Nanobody design review: a DUF6705 family protein from Flavobacterium

The starting design is a 116-residue nanobody (VHH) that sits with all three CDR loops against a Flavobacterium DUF6705 family protein, possibly one domain of it. All structures are computed, so read every effect on binding as a prediction rather than a measurement.

Target sequence: MKKIIILFILLGFACKAQTPIYPIRENRPSSKAVDNSYSKDTFNDFDMFTGTWVHTDGNKEFKITFQKKLMFYNDVTKMYEDKLVGEYIYKVNGTEEVNTISNLNCADPYNNNITSERVMLDNNSYPLCPSCDDLNDFRIRFYFTQPGREYIFASLAAKHYQVNNIEYLDVFIWTRTSMTTDPNDPKYLSVPVFTYLTFVKE

Starting nanobody: QVQLVESGGGLVQPRGSLRLSCAASGFTFMNAFLSWYRQAPGKEREMVSTISMFEKFINYSDSVKGRFTISRDNAKNTVYLHMNSLKPEDTAVYYCNALTSDYNPWGQGTQVTVSS

Predicted complex (target, then binder):
């Protein structure tokens, strides 16, 4: 009797510990956060973006490495989250203008220089995707940061596709308002902005 | 609905202190850049202080540096301006601003008056 009661209590507690799962494709606002819920990549959308991707344009090379960080506990929202994060290298004439790769494995995905924000399920929001259509308009929008220029609010949108089994990303990086008042602070990111860049999987 | 609501303004004596609060709703607060601006009569609106997401960047205008402190409480969706050593020149309407991926709202402002 005593041992059976203990086992029943443990089983009952385990069953009650189930948390709600919300697909990231729902784009749930943080105002509707449910404690201990899980914002999960239920469609495995992140998988097609992972790895190292290279854009080359003359003497310029831009590499982005994307990595998943699954089931991160966000102690502000009290939720578990799947995140896609990235770090990058931008070279001009072989000289690294910026390199953030050493930050890839930081514990908190919100400290990565590229951090997934939301998915884009249509072509009705900035940046418009000229090559998107009704069947191929899925994109991920990210926060984008350059170390030493964190006063620049920047974003990145990426679209994955394949042509003849070669994987590509179309990437668009843009800035909003710079929040610095120091005239000695650089006003711009070092990477190309406001233009579509095609990356090939390495 | 995206909204910012300032509070904590009022009349204060010189060298006094005041804490402004700005409560936010309708957007993801933790991922916003948050700023305080002020506008004195007959003057253009000016930046007072800015705090980025995750506090990676904090800035103050030269006129308030060392006297004012910006902070944010992401759990309460609130940004604060702690104002110390107040001067008559700090008399203005103070506005809260947020910058997110989708929104750039302003509050209606709160009056701060430092008696001469």
């Amino acid at each position: 009797m005593k041992k059976i009661i203990i086992l029943f209590i443990l089983l009952g507690f385990a069953c009650k510990a189930q948390t709600p799962i919300y697909p990231i494709r729902e784009n749930r606002p943080s105002s509707k956060a449910v404690d201990n819920s899980y914002s999960k990549d239920t469609f495995n959308d992140f998988d097609m973006f992972t790895g190292t991707w290279v854009h080359t344009d003359g003497n310029k090379e831009f590499k982005i490495t994307f990595q998943k960080k699954l089931m991160f506990y966000n102690d502000v929202t009290k939720m578990y989250e799947d995140k896609l994060v990235g770090e990058y290298i931008y070279k001009v004439n072989g000289t690294e203008e910026v390199n953030t790769i050493s930050n890839l494995n930081c514990a908190d995905p919100y400290n990565n220089n590229i951090t997934s924000e939301r998915v884009m399920l249509d072509n009705n929001s900035y940046p418009l995707c000229p090559s998107c259509d009704d069947l191929n308009d899925f994109r991920i929008r990210f926060y984008f940061t350059q170390p030493g220029r964190e006063y620049i609010f920047a974003s990145l949108a990426a679209k994955h596709y394949q042509v003849n089994n070669i994987e590509y990303l179309d990437v668009f990086i843009w800035t909003r308002t710079s929040m610095t008042t120091d005239p000695n602070d650089p006003k711009y990111l070092s990477v190309p902005v406001f233009t579509y860049l095609t990356f090939v999987k390495e | 609905q995206v909204q910012l609501v300032e509070s904590g303004g009022g009349l204060v004596q010189p060298r006094g202190s005041l804490r402004l609060s700005c409560a936010a709703s309708g957007f993801t607060f933790m991922n916003a850049f948050l700023s305080w601006y002020r506008q004195a009569p007959g003057k253009e609106r000016e930046m007072v202080s800015t705090i980025s997401m995750f506090e990676k960047f904090i800035n103050y205008s030269d006129s308030v540096k060392g006297r004012f402190t910006i902070s944010r409480d992401n759990a309460k969706n609130t940004v604060y301006l702690h104002m110390n050593s107040l001067k008559p020149e700090d008399t203005a309407v103070y506005y809260c601003n947020a910058l997110t991926s989708d929104y750039n709202p302003w509050g209606q402002g709160t009056q701060v008056t430092v008696s001469s």

Numbering is sequential along each chain, with no antibody scheme applied. In CDR1, Met30 and Asn31 lie against the target's Tyr110 and Tyr143 respectively, while Phe33 meets its Tyr151, Ile152, Phe153 and Met179. CDR2 stretches from the target's Tyr110, past Glu150, to the loop carrying Met179, Thr180 and Thr181. CDR3 hydrogen-bonds through its backbone to target Arg176 and faces the target's Glu117 and Arg141. Every mutation is in the binder, and each design is built on and compared with the current lead, initially this one.

1. In the design with methionine 53 to proline and serine 101 to aspartate, predicted recognition of the target is far poorer. Met53 in CDR2 rests on target Tyr143 and Phe153, and Ser101 in CDR3 hydrogen-bonds to target Glu117. The variant cannot be placed reliably. Proline may distort the loop, and aspartate may repel Glu117, but the two effects cannot be separated.

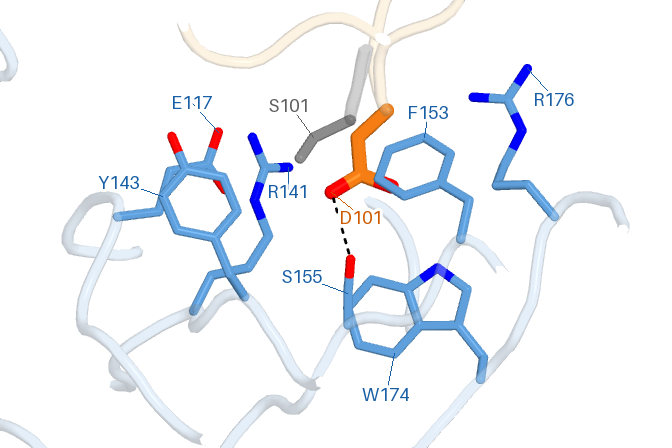
Serine 101 to aspartate near Glu117, Arg141 and Arg176, with the old side chain gray, the new one orange and target residues blue. Throughout, dashed lines are the polar contacts of just the one model drawn; the text goes by what most predictions agree on, which may be fewer bonds.

2. Introduce phenylalanine 54 to isoleucine and the result is a decline in predicted binding. Both side chains reach from CDR2 to target Tyr110, but the binder's neighboring Met53 loses touch with target Phe153. A flat aromatic ring probably fits against the tyrosine better than a branched aliphatic group does.

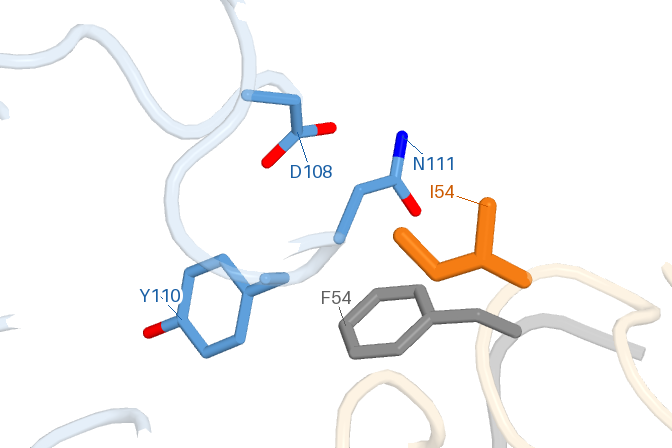
Phenylalanine 54 to isoleucine beside target Asp108, Tyr110 and Asn111.

3. Consider aspartate 102 to glutamine. Relative to the current lead, predicted affinity is sharply lowered. Asp102 in CDR3 forms a salt bridge with target Arg141 despite lying near the like-charged Glu117. Neutral glutamine cannot form that bridge, and no dependable binding position emerges. The attraction appears to be worth more than the nearby repulsion costs.

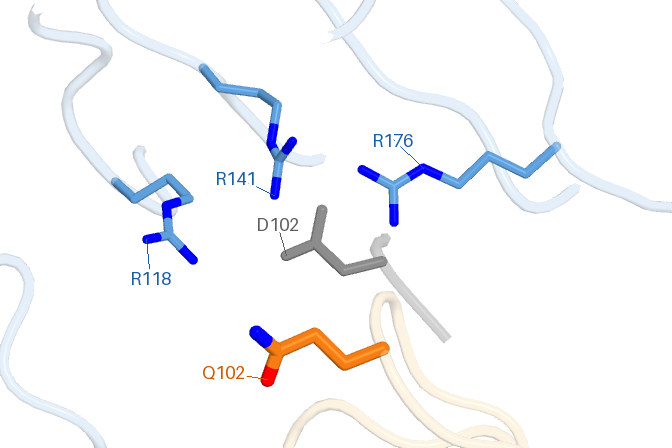
Aspartate 102 to glutamine with target Arg118, Arg141 and Arg176.

4. Following phenylalanine 54 to aspartate, modeled binding is greatly reduced. A small charged group replaces the ring that leans on target Tyr110, and the arrangement of the complex becomes uncertain. Together with the isoleucine result, this suggests that the site needs nonpolar surface and prefers it aromatic.

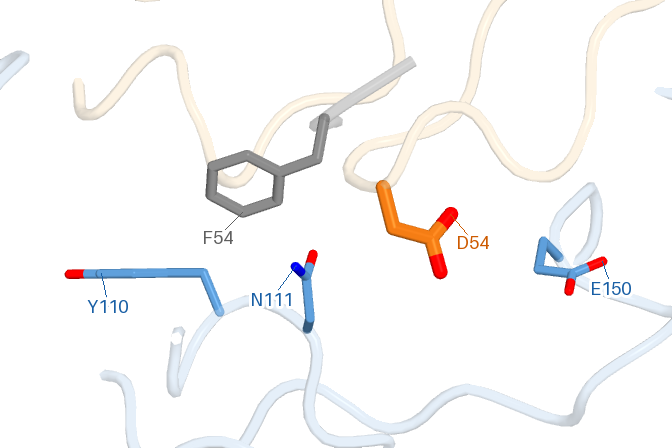
Aspartate replacing phenylalanine 54, near target Tyr110, Asn111 and Glu150.

5. The asparagine 59 to tyrosine design is dropped, as it is predicted to bind less well. At the end of CDR2, tyrosine retains the asparagine's hydrogen bond to target Thr181, but the binder's framework Met47 shifts from Thr181 to Met179. The larger ring may disturb the fit against this loop, though the contacts do not settle the cause.

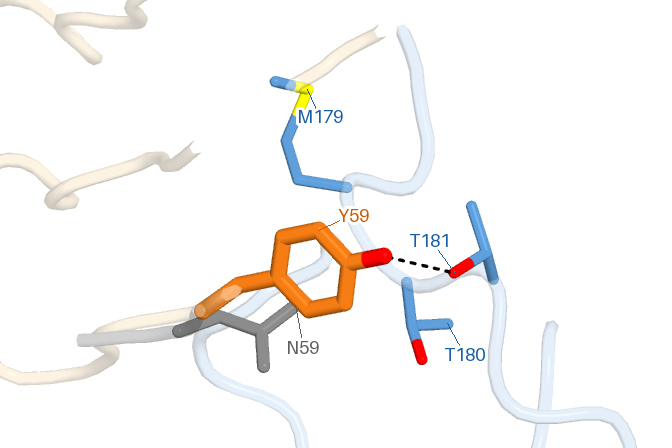
Asparagine 59 to tyrosine alongside target Met179, Thr180 and Thr181.

6. With phenylalanine 33 to tyrosine and threonine 50 to alanine, the binder is expected to grip about as tightly as the current lead. Tyr33 adds a hydrogen bond to the backbone of target Glu150 but gives up Ile152. Ala50 in CDR2 still touches target Met179, which the binder's Met47 now also reaches, while its Leu99 leaves target Thr177. Gains and losses may cancel, and neither mutation is kept.

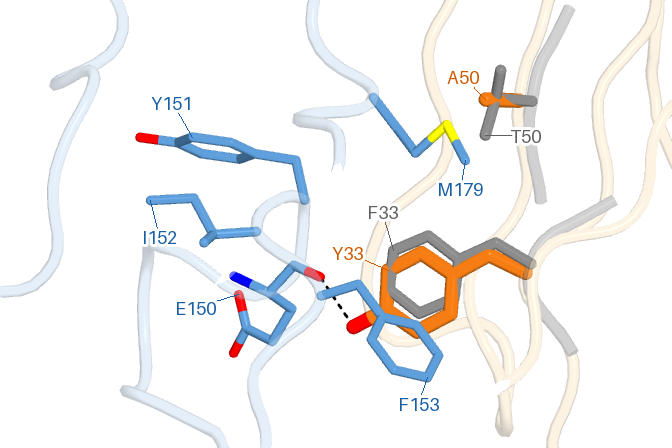
Phenylalanine 33 to tyrosine and threonine 50 to alanine, with target Glu150, Tyr151, Ile152, Phe153 and Met179.

7. In the design with asparagine 31 to valine and serine 101 to alanine, predicted recognition is better. Val31 gives up a hydrogen bond to target Tyr143 but lies against both that ring and Tyr110. Ala101 trades the hydrogen bond to target Glu117 for contact with Phe153, keeping its backbone bond to Arg176. Small nonpolar groups plausibly suit these aromatic surroundings, although neither mutation can be credited alone. The pair enters the current lead.

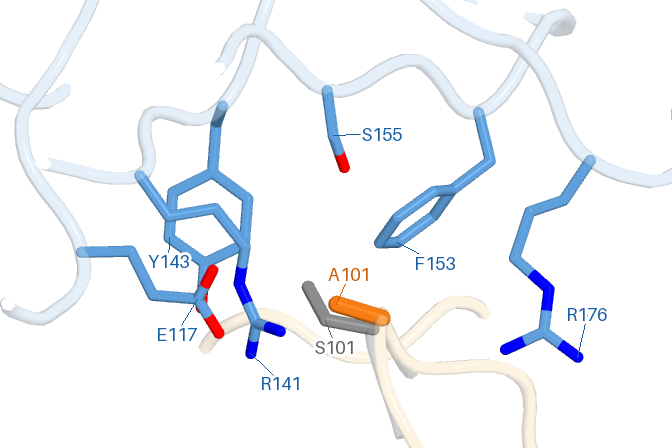
Serine 101 to alanine among target Glu117, Arg141, Phe153 and Arg176.

8. Introduce valine 31 to phenylalanine with alanine 101 to tyrosine, and predicted binding declines. Phe31 meets the same target tyrosines as valine, while Tyr101 extends beyond Phe153 to the target's Arg141 and Ser155. Elsewhere, the binder's Phe33 loses target Ile152. Either new ring could be crowding the interface.

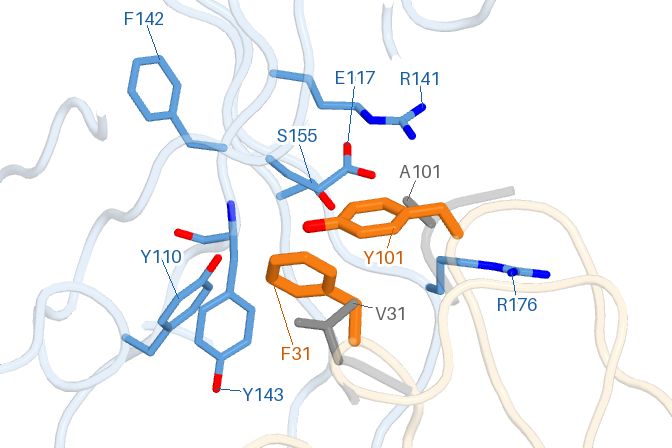
Alanine 101 to tyrosine and valine 31 to phenylalanine, with target Tyr110, Arg141, Tyr143 and Ser155.

9. Consider lysine 56 to histidine. The modeled affinity falls far below that of the current lead. Lys56 in CDR2 lies against target Glu150, and with histidine the binder finds no convincing placement. A shorter, mostly neutral ring probably replaces neither the lysine's reach nor its positive charge beside this acidic residue.

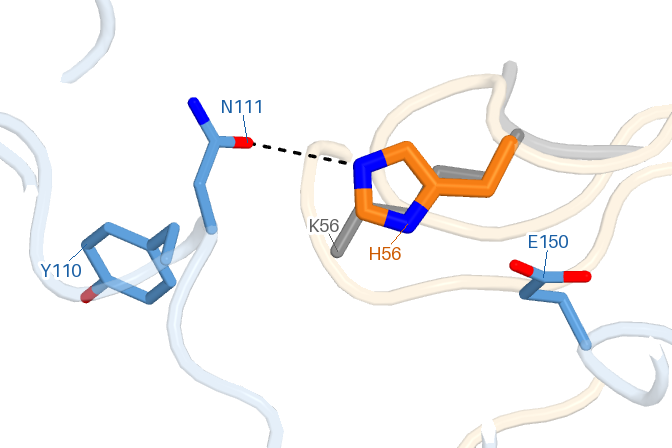
Lysine 56 to histidine near target Tyr110, Asn111 and Glu150.

10. Following methionine 30 to tyrosine and tyrosine 103 to glutamate, predicted binding is enhanced. Tyr30 keeps the methionine's contacts with target Val76 and Tyr110, adds Thr77, and hydrogen-bonds to the target's Asn74 and Tyr110. Position 103 in CDR3 only grazes target Arg176 in either form. The binder's Tyr60 also gains a backbone hydrogen bond to target Thr181. The contacts point toward Tyr30, but a contribution from the new charge is not excluded. Both mutations carry forward.

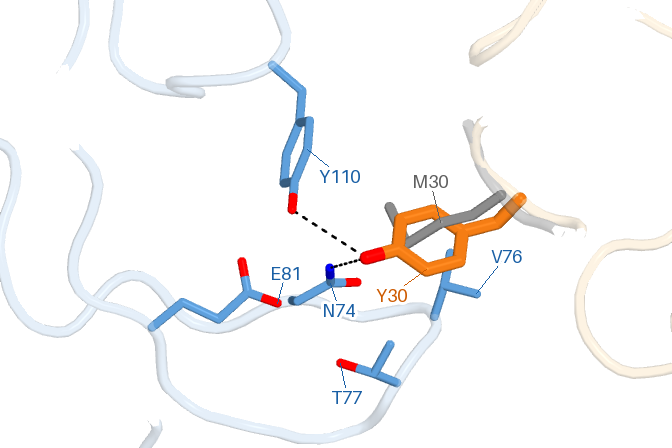
Methionine 30 to tyrosine with target Asn74, Val76, Thr77 and Tyr110.

11. The threonine 50 to serine design is a keeper, predicted to bind the target better. Serine stays against target Met179 and adds a hydrogen bond to its backbone, while the binder's Asn59 gains contact with target Thr180. Removing the threonine's methyl group may let the hydroxyl turn toward the loop. This becomes the current lead.

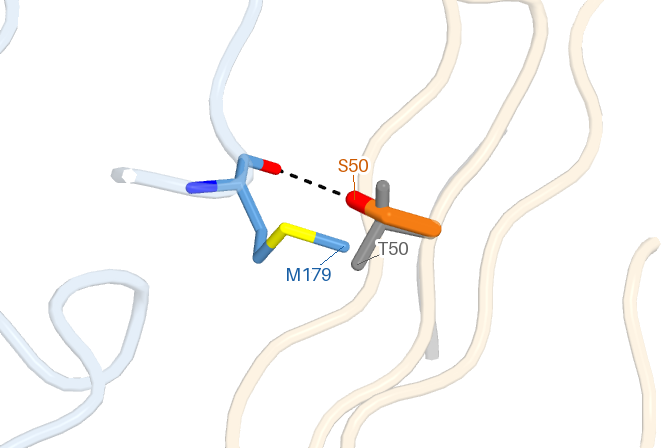
Threonine 50 to serine beside target Met179.

12. Once serine 52 to valine and lysine 56 to tryptophan are made, the binder is expected to grip far more loosely. In the current lead, Ser52 in CDR2 just brushes target Glu150, while Lys56 lies against it and hydrogen-bonds to the backbone of target Tyr110. The variant yields no trustworthy complex. Losing the lysine is a plausible cause, as with histidine, but valine may contribute.

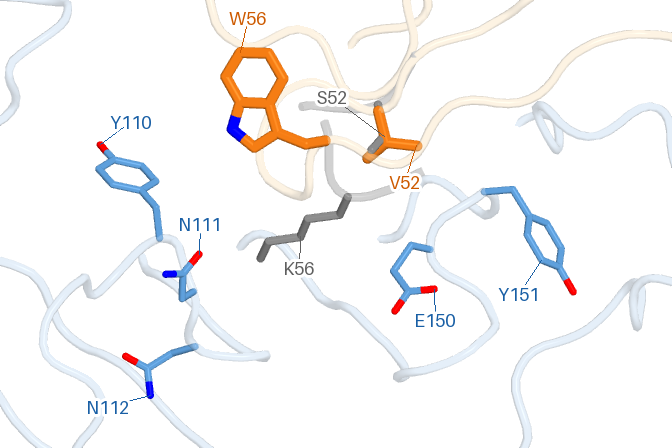
Lysine 56 to tryptophan and serine 52 to valine, laid onto the earlier design's pose near target Tyr110, Glu150 and Tyr151.

13. In the design with asparagine 59 to glycine and threonine 100 to leucine, predicted recognition is intact. Glycine forfeits the hydrogen bonds to target Thr181 and the contact with Thr180. Leu100 in CDR3 retains the bond to target Arg176, which uses the binder's backbone, and the adjacent Leu99 gains target Met179. Either the asparagine's bonds are worth little or something compensates for them. The current lead stands.

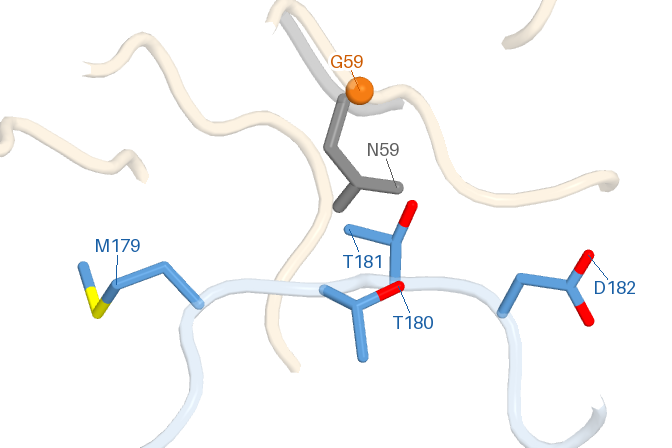
Asparagine 59 to glycine along the target loop from Met179 to Asp182.

14. Introduce valine 31 to leucine and there is no appreciable shift in predicted binding. In the current lead, Val31 touches only target Tyr143, and the longer leucine also reaches Tyr110. Either aliphatic side chain seems adequate, and valine stays.

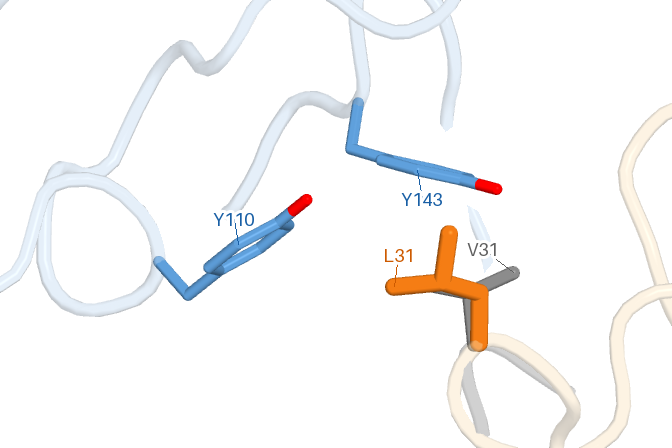
Valine 31 to leucine with target Tyr110 and Tyr143.

15. Consider leucine 34 to isoleucine. Relative to the current lead, computed affinity is lowered. Leu34 in CDR1 hardly reaches target Met179, and isoleucine makes no lasting contact. However, the binder's Met47 loses Met179, and its Asn59 exchanges contacts with target Thr180 and the Thr181 backbone for a bond to the Met179 backbone. The effect is probably indirect, with the altered branching shifting how the nanobody presents these residues.

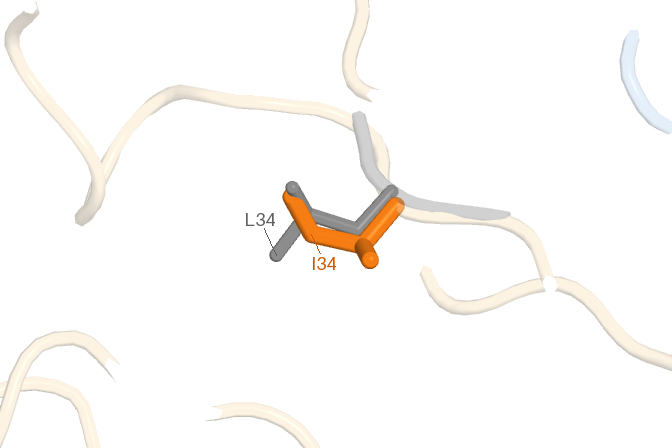
Leucine 34 to isoleucine, with no target residue near enough to be drawn.

16. Following alanine 101 to arginine, predicted binding is greatly reduced. Arginine keeps the alanine's contacts and adds a salt bridge to target Glu117 and hydrogen bonds to Ser155 and the Phe142 backbone. It also presses against the target's positively charged Arg141, the partner of binder Asp102, while binder Asn59 loses its bond to the target's Thr181 backbone. Repulsion and crowding may outweigh the new bonds, consistent with the other designs that put something larger than serine at 101.

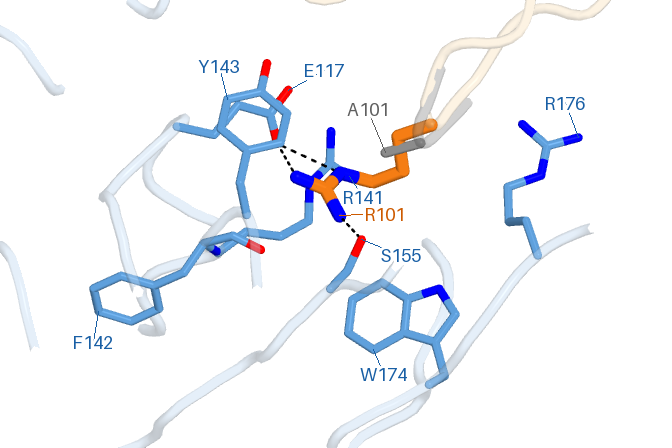
Alanine 101 to arginine among target Glu117, Arg141, Phe142 and Ser155.

17. The phenylalanine 33 to tyrosine design shows no predicted gain or loss. Now made alone, the mutation again adds a hydrogen bond to the backbone of target Glu150 and sacrifices Ile152, keeping Tyr151, Phe153 and Met179. The exchange appears roughly even, so phenylalanine stays.

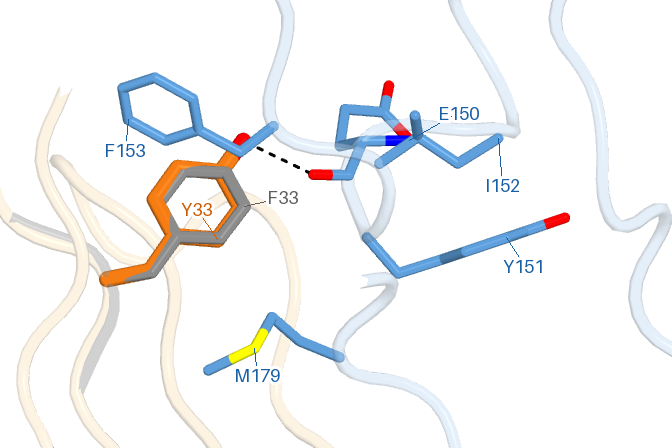
Phenylalanine 33 to tyrosine with target Glu150, Tyr151, Ile152, Phe153 and Met179.

The best overall is design 11, which differs from the start at Tyr30, Val31, Ser50, Ala101 and Glu103. It is predicted to bind far better than the starting nanobody, and its interface is modeled with confidence.

Final nanobody: QVQLVESGGGLVQPRGSLRLSCAASGFTFYVAFLSWYRQAPGKEREMVSSISMFEKFINYSDSVKGRFTISRDNAKNTVYLHMNSLKPEDTAVYYCNALTADENPWGQGTQVTVSS

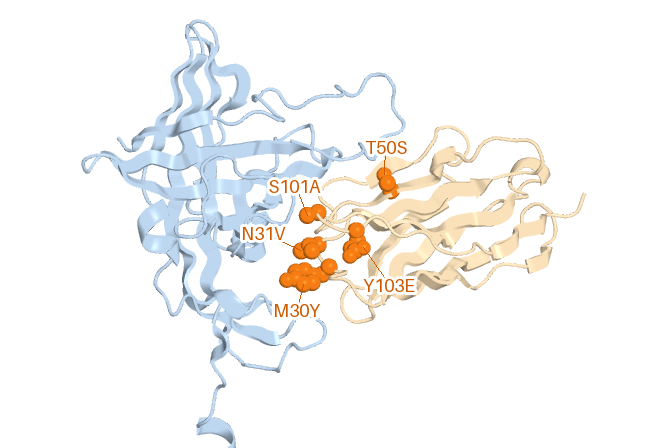
The whole final complex, with the target pale blue, the binder pale orange and side chains that differ from the start as orange spheres.

For this target, the predictions favor nonpolar cover of its aromatic surface, combined with a few well-placed polar groups. On the binder, that means phenylalanine at 54 against target Tyr110, valine or leucine at 31 against Tyr143, and phenylalanine or tyrosine at 33 against Tyr151, Phe153 and Met179. The clearest polar preferences are Asp102 for target Arg141, Lys56 beside target Glu150, and Ser50 for the target's Met179 backbone. Tyr30 near target Asn74 and Tyr110, and a small Ala101 against target Phe153, are also favored, though each improved the prediction only as part of a pair. The CDR3 backbone should stay within bonding reach of target Arg176.

The predictions argue against neutralizing Asp102, putting a ring in place of Lys56, or placing isoleucine or aspartate at 54, tyrosine at 59 or isoleucine at 34. Bulky or charged residues at 101 are also disfavored, most clearly arginine, which shows that added bonds need not improve predicted binding when a side chain suits its neighbors poorly.